Student: What surface does this minibinder cover on its target, a MEDS domain-containing protein from Actinomycetota?

Target: MSAVAEPAESAESPRSPQSAEPATAPGSGPYSGAPEPTDPFVHPALFYRDDEEYLRGTVPFVREGLAAGEPVAVAVPGERLGLIRDALGDAADGVRMLDMREAGRNPGRIIPGVLRAFADAQPEGRRVRIIGEPIWAGRTDTEYPACVQHEALINAAFQGRTVTILCPYDAHRLDERVLADAYATHPTVIPAGPGPEQGSGAYAPDDVVARYNEPLAPPARALSFSFDADSLSHARHVATGEGERLGLTGVRLDDLALVSAELVTNSVVHGGGGGILRVWDEDGHVVCEVRDRGRLADPLAGRRPAAREQRGGRGLLLVNLVSDLVRVHTGPDGTTVRCWFAR

Starting binder: MTNKEKIEKFAKYLLRYLKRYIGLSDEELEEILEELLDTYVDLDIDDDDDGDIEFEDIAEDIIEGLADIFDGKINKDHIELFFEMALFYLDE

The predicted pose of the binder on its target:
């Protein structure tokens, strides 16, 4: 099943403007379009077309880090993880390895749960190296806006940190739009084949975050429940009752209970005193959303590392950590947070 | 629910979230769960009754123990967050 990798018939147009200036090497002049010149954060995209190119780009990155005494993590889809492990041999014992299909199923949890969780666990003063592959051929059209926003938001989340995050993209299987977006979310790219790392002339992560802030219209079939401060407990019971009717059981129903409680409370406290809860079935998932009149001005809300002192402000982080997918739309007319739970 | 059942449920939820971000096998995580249960369920057995367990009293020990086990792999602040998430499920 492939939604992101499905070649879009006649979808080549979106790539042309972003790729117009890839020939210029990164940092070769004062007008490279790179982030702040003194920012130690490094975030290249690696384009690959087959296993040989993949290993040629990823294995030296890992081995150089290990030889320098730098902490190294690899979070990639399971089959790719096996390739890297096999190529590293005994050296793999020194590398933190995660299956990104599990750890990053919801892209909204990758920054806090995978990237920052590892980076923040390391001694200060050392560069941390991470390979992160959150966009693979099996990503769906429903998931992709959250994936590409995640890639864009990495740059803000890691500003000023001594971290290198290498992000592989399958140039053979991913469609042209995904590859074009990688130029906008990464300051530099390593092209497929033998070419050197180059600056991206199309780097514009804030524009990507805005472009994929897509409106979220609910289906007519959705159960709808208006709530306010006096009906928070009832709203949660409506959500879990419908989730159970739609086939959620056990831990997944507990996850829905947690998420609905956090969302409705957040709307009352921060979103204008109430909102509308909706629940429906979609493609093997129970979907739960809350819309309120508030605005979510902070694009990193729910993606920052946990702090014990901030207990009351962690609702969106919990939602991201528990859900299989989270998508958000926010604007002057309100905010919608939509969460998916696989049956 | 007995304190032993509360601790078992709590430990299972805590390790469920840690499994997502730690590259250990199911067997290794189950061994950690069993060791945690042996350590902290037995606190209740040393007393003559089912007194209330104060999770704040055992939280530092569990969090420090996990931080030691997963040194260099996950930030202690995230372990604390997953601890708080597991507490939410106890109220269910």

Tutor: A mostly helical face, where exposed leucines are bordered by arginines and aspartates. The binder meets it with helices 1 and 4 and the loop before helix 4. Every structure and outcome here is a computed prediction, with nothing measured in a lab.

Student: Take R16->E and R20->N in helix 1, with D77->V and E80->M in helix 4.

Tutor: Binder R16 forms a salt bridge with target D255, and R20 touches target A103, R109 and L321; the two acids hardly engage. Predicted affinity falls. The binder cannot be placed reliably, so contacts offer no explanation.

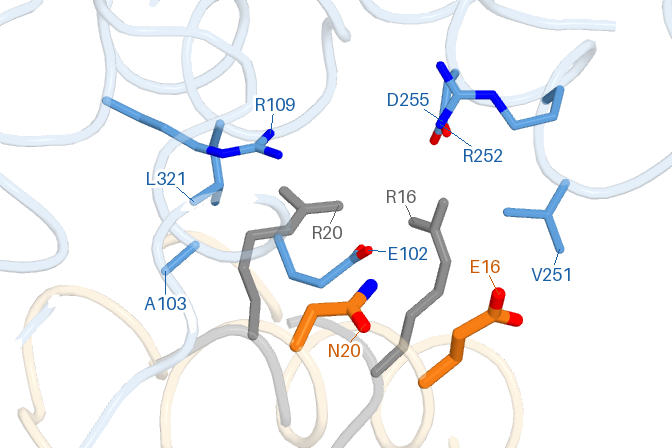
R20->N and R16->E near target R109 and D255, with old side chains gray, new ones orange and target residues blue. Here and below, any dashes link polar atoms that lie close in one sampled model; only those that persist from model to model count as bonds in the text.

Student: What about Y21->N alone?

Tutor: This helix 1 tyrosine rests against target R109, G113 and L321. The modelled interaction gets stronger, and the swap is kept. Asparagine retains a backbone hydrogen bond to target R96 and adds a bond to the G113 backbone, suggesting that a small polar group suits this spot.

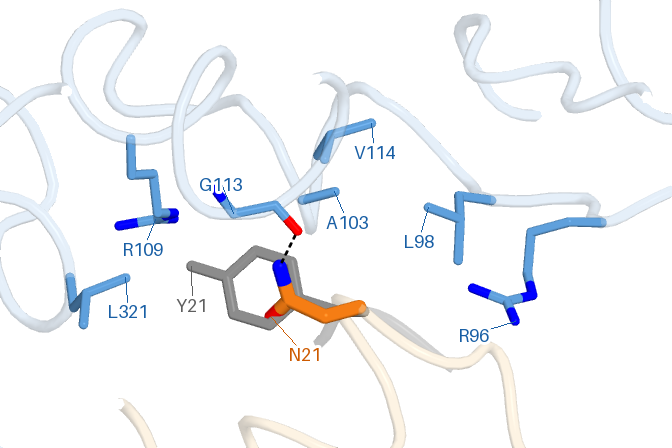
Y21->N beside target R96, R109, G113 and L321.

Student: And R20->A, F83->Y, Y89->F and E92->N?

Tutor: Binder R20 touches target E102, A103, R109 and L321. Y89 bonds to target D254's backbone, E92 pairs with target R236, and F83 has no lasting partner. The variant is inferior by the score. A20 scarcely reaches the target, F89 and Y83 lack partners, and N92 hydrogen-bonds to R236. Any of the lost contacts could matter.

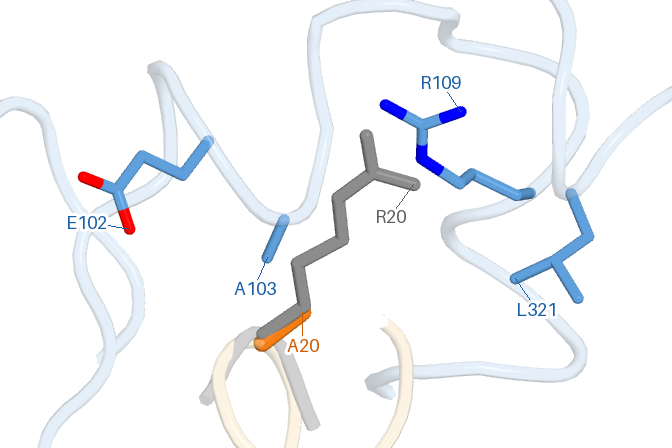
R20->A with target E102, A103, R109 and L321.

Student: How do D77->E, L81->V and E84->S fare in helix 4?

Tutor: D77 grazes target A306, L81 lies against target L317, L318 and L321, and E84 pairs with target R314. Predicted affinity rises, making this the best design so far. E77 meets target A307, while V81 and S84 make only glancing contact. Smaller side chains may let the helix settle differently, since binder H78 gains contacts with target D120 and P305.

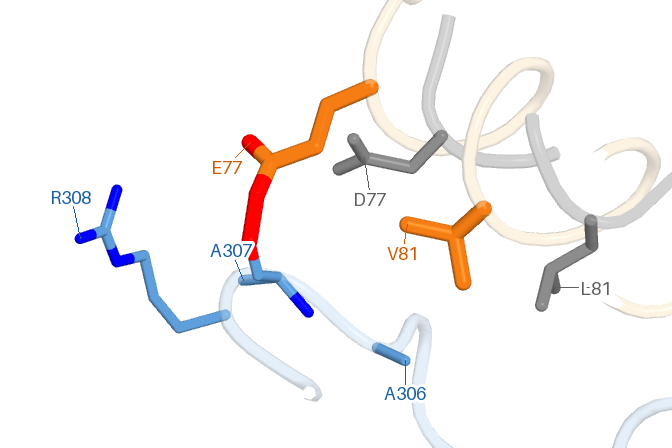
L81->V and D77->E near target A306, A307 and R308.

Student: Suppose V81->M comes with A86->W.

Tutor: V81 only brushes target A306, and A86 has no regular partner. The pair is predicted to destabilize the complex. M81 reaches target R314, L317 and L318, and W86 reaches target L258, but the binder moves, perhaps displaced by the added bulk.

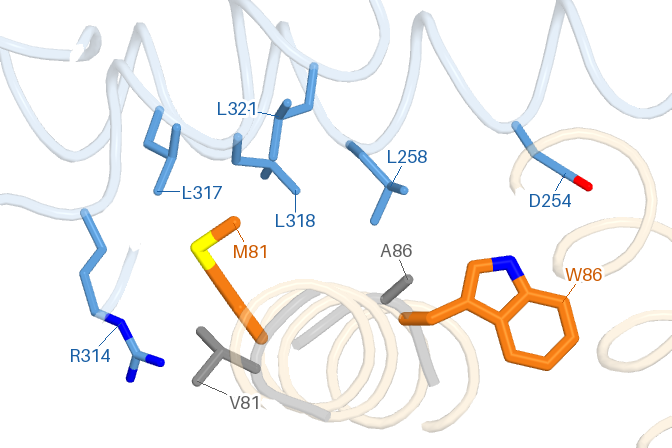
V81->M and A86->W with target L258, R314, L317 and L318.

Student: What does K73->L do in the loop?

Tutor: K73 makes a backbone hydrogen bond to target R96. This is a predicted loss. Leucine leans on R96 instead, and binder I22 stops doing so, apparently a poor trade.

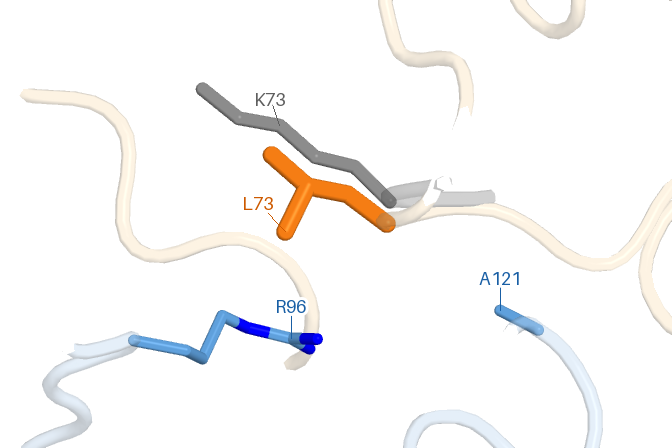
K73->L beside target R96 and A121.

Student: And Y17->H, N21->F and N75->P?

Tutor: Y17 lacks a steady partner, N21 bonds to target G113, and N75, in the loop, bonds to target D120's backbone. The modelled interaction gets weaker. H17 bonds to target D255, F21 covers target R109, G113 and L321, and P75 meets target A117. Losing both asparagines' side-chain hydrogen bonding may outweigh these additions.

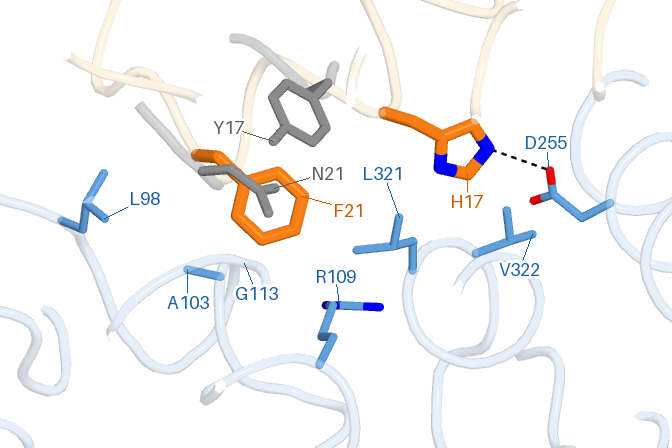
N21->F and Y17->H near target G113, D255, L321 and V322.

Student: What happens with G72->D and M85->I?

Tutor: G72, in the loop, has a backbone bond to target Q122, and M85, in helix 4, sits on target L318. Predicted affinity falls sharply. I85 still touches L318, but D72 merely skims target A121 and the binder shifts. The loop may need glycine's flexibility, though either swap could be responsible.

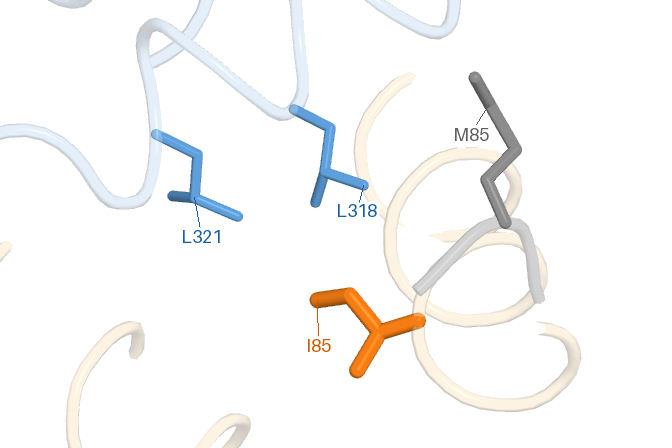
M85->I beside target L318 and L321.

Student: Consider R20->K, I22->T, M85->I and Y89->F.

Tutor: R20 bonds to target L321's backbone, while I22, M85 and Y89 rest on target R96, L318 and L258, respectively. The predicted loss is large. In a shifted pose, K20 is left only near the like charge of target R109, and F89 disengages. T22 makes a backbone bond to R96, and I85 keeps L318. Lysine may be a poor substitute for arginine's broad, hydrogen-bonding tip.

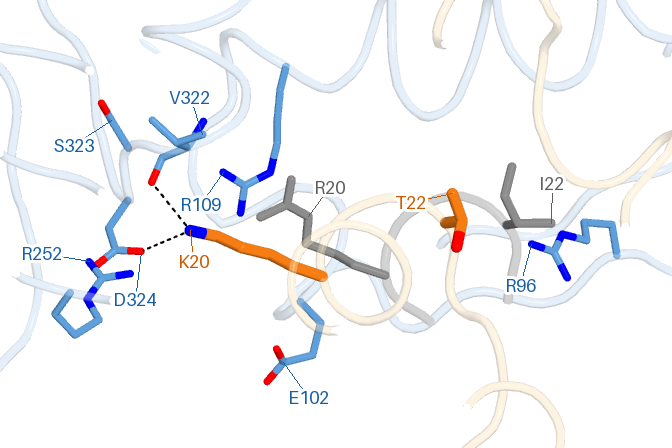
R20->K and I22->T with target R96, E102 and R109.

Student: What if Y13->F accompanies M85->I?

Tutor: Y13, in helix 1, hydrogen-bonds to target D255, and M85 touches target L318. The modelled interaction gets much weaker. The binder repositions, with I85 touching target L258, L318, L321 and V322, but F13 hardly engaged. The extra nonpolar contact seemingly cannot make up for the missing hydroxyl.

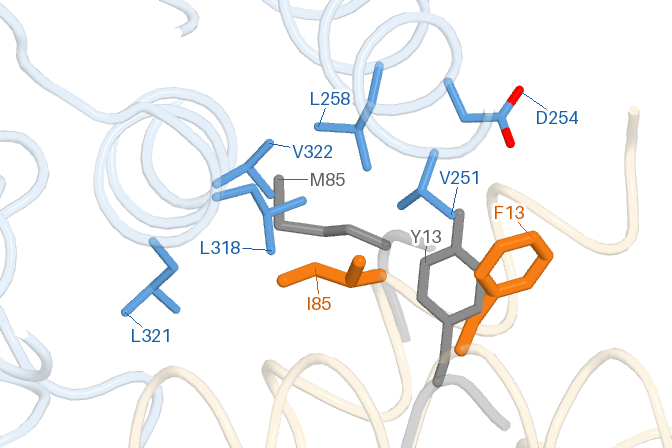
M85->I and Y13->F near target V251, D254, L258 and L318.

Student: And just I22->T with Y89->F?

Tutor: I22 lies against target R96, and Y89 against target L258. This variant is far inferior by the score. T22 makes only faint contacts, F89 has no steady ones, and binder N21 and H78 lose their hydrogen bonds to target G113 and D120. Small changes appear to loosen other parts of the interface.

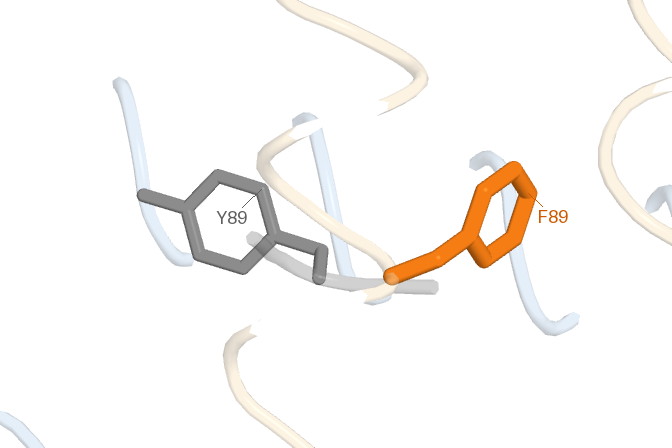
Y89->F, with no target residue close enough to draw.

Student: How about E60->W, I74->W, F82->S and S84->Y?

Tutor: E60, in helix 3, and S84 graze target R311, I74 grazes target A121, and F82 has no steady target partner. The swaps are predicted to destabilize the complex greatly. No reliable placement emerges; one guess is that I74 and F82 support the binder's own fold.

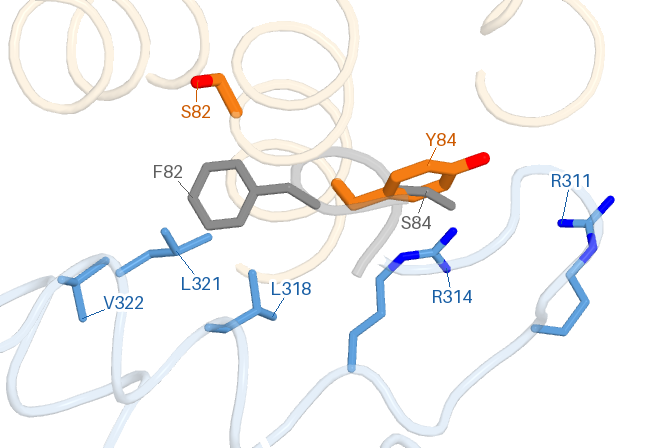
S84->Y and F82->S near target R311, R314 and L318.

Student: What comes of K73->L, N75->P, H78->Y and Y89->F?

Tutor: K73 bonds to target R96, N75 and H78 bond to target D120, and Y89 touches target L258. It is a predicted gain, and all four carry forward. The binder shifts: Y78 nestles against target P112, G113 and L321, bonding to G113's backbone, P75 meets target A117, and binder E77 pairs with target R116. L73 and F89 touch little. The larger ring at 78 plausibly helps, as the other swaps appeared in losing variants, but it is not tested alone.

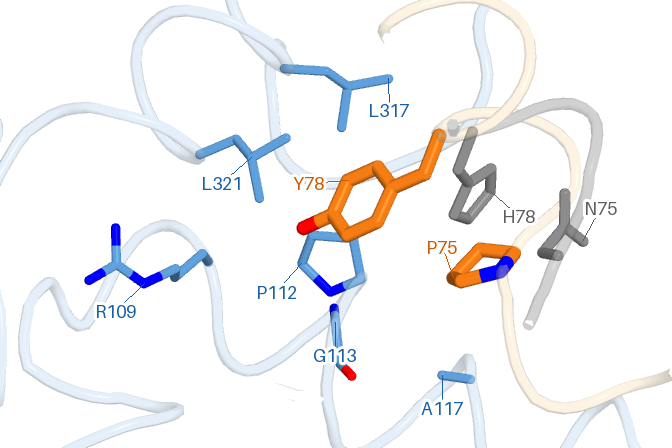
H78->Y and N75->P with target P112, G113, A117 and L321.

Student: Then L73->F, V81->L and F88->M?

Tutor: L73 brushes target R96, V81 now sits on target L317 and L318, and F88 covers target R236, A257 and L258. Predicted affinity falls steeply. F73 rests on R96 and L81 on the same two leucines, but M88 keeps only L258. The binder moves, and its Y13 loses the bonds to target D255, which may explain part of the drop.

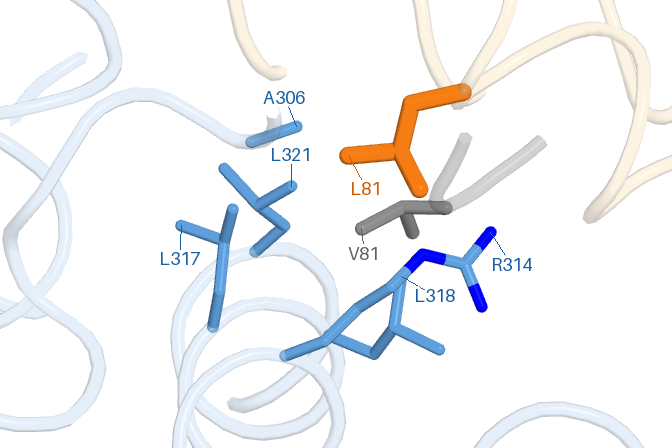
V81->L beside target R314, L317 and L318.

Student: What about Y17->H with M85->I?

Tutor: Y17 just reaches target L321, and M85 lies on target L258 and L318. The pair is predicted to stabilize the complex, giving the best design so far. H17 bonds to target D255 and touches V322, while I85 keeps both leucines. The new bond may help, but both swaps also occurred in losing variants, so context seems to matter.

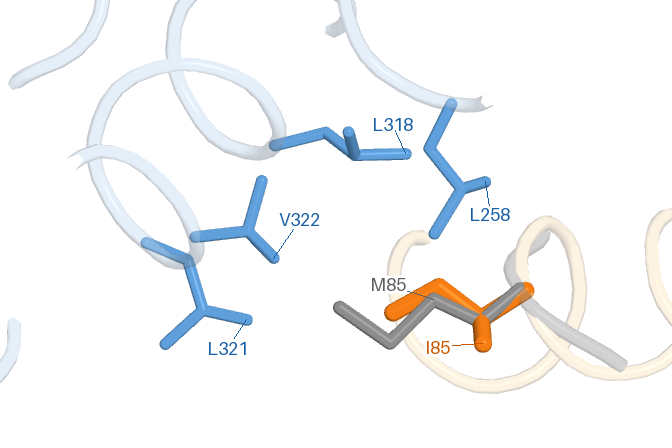
M85->I among target L258, L318, L321 and V322.

Student: And K9->F, Y13->I and E77->Y?

Tutor: K9, in helix 1, and E77 form salt bridges with target D254 and R116, respectively, and Y13 bonds to target D255. The modelled interaction weakens. The pose changes, and although Y77 bonds to target P112's backbone, F9 and I13 find no lasting partners. Nonpolar side chains probably suit those aspartates poorly.

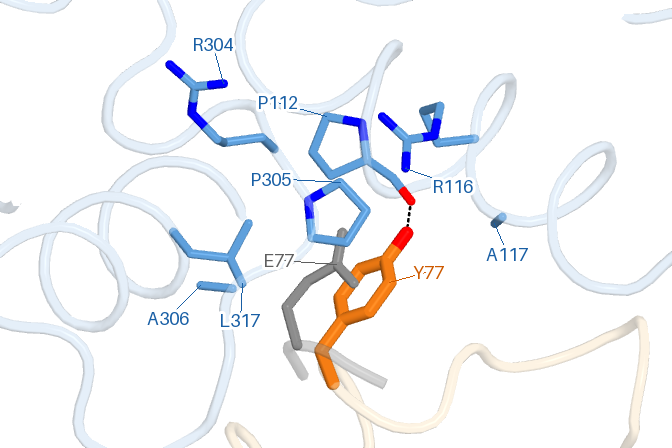
E77->Y near target P112, R116, P305 and L317.

Student: Which design is best overall?

Tutor: The one carrying Y17->H, Y21->N, K73->L, N75->P, D77->E, H78->Y, L81->V, E84->S, M85->I and Y89->F. It is far superior to the start by the score, and its interface is confidently predicted.

Final binder: MTNKEKIEKFAKYLLRHLKRNIGLSDEELEEILEELLDTYVDLDIDDDDDGDIEFEDIAEDIIEGLADIFDGLIPKEYIEVFFSIALFFLDE

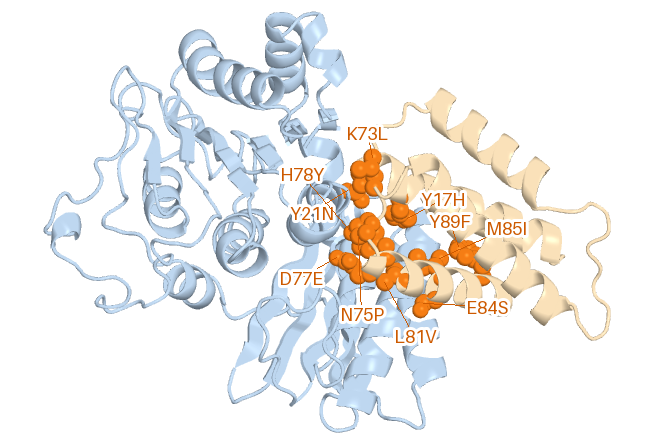
The final complex, with the target pale blue, the binder pale orange and side chains that differ from the start as orange spheres.

Student: So what does this target want from a binder?

Tutor: In helix 1, the predictions favor a positive charge and hydrogen-bonding groups, K9, Y13 and H17, facing target D254 and D255. They also favor R20 against target E102 and R109, a small polar N21 by target G113, and I22 by target R96.

In helix 4, they favor acidic E77 opposite target R116 and aromatic Y78 over target P112 and G113. Compact nonpolar V81 and I85, with the ring of F88, cover target L317, L318 and L258.

They disfavor variants that strip the polar groups from binder positions 9 and 13, replace R20, I22 or G72, or enlarge V81. Most of those swaps came in groups, so each preference is an inference, and extra contacts are no guarantee of a predicted gain when the whole binder moves.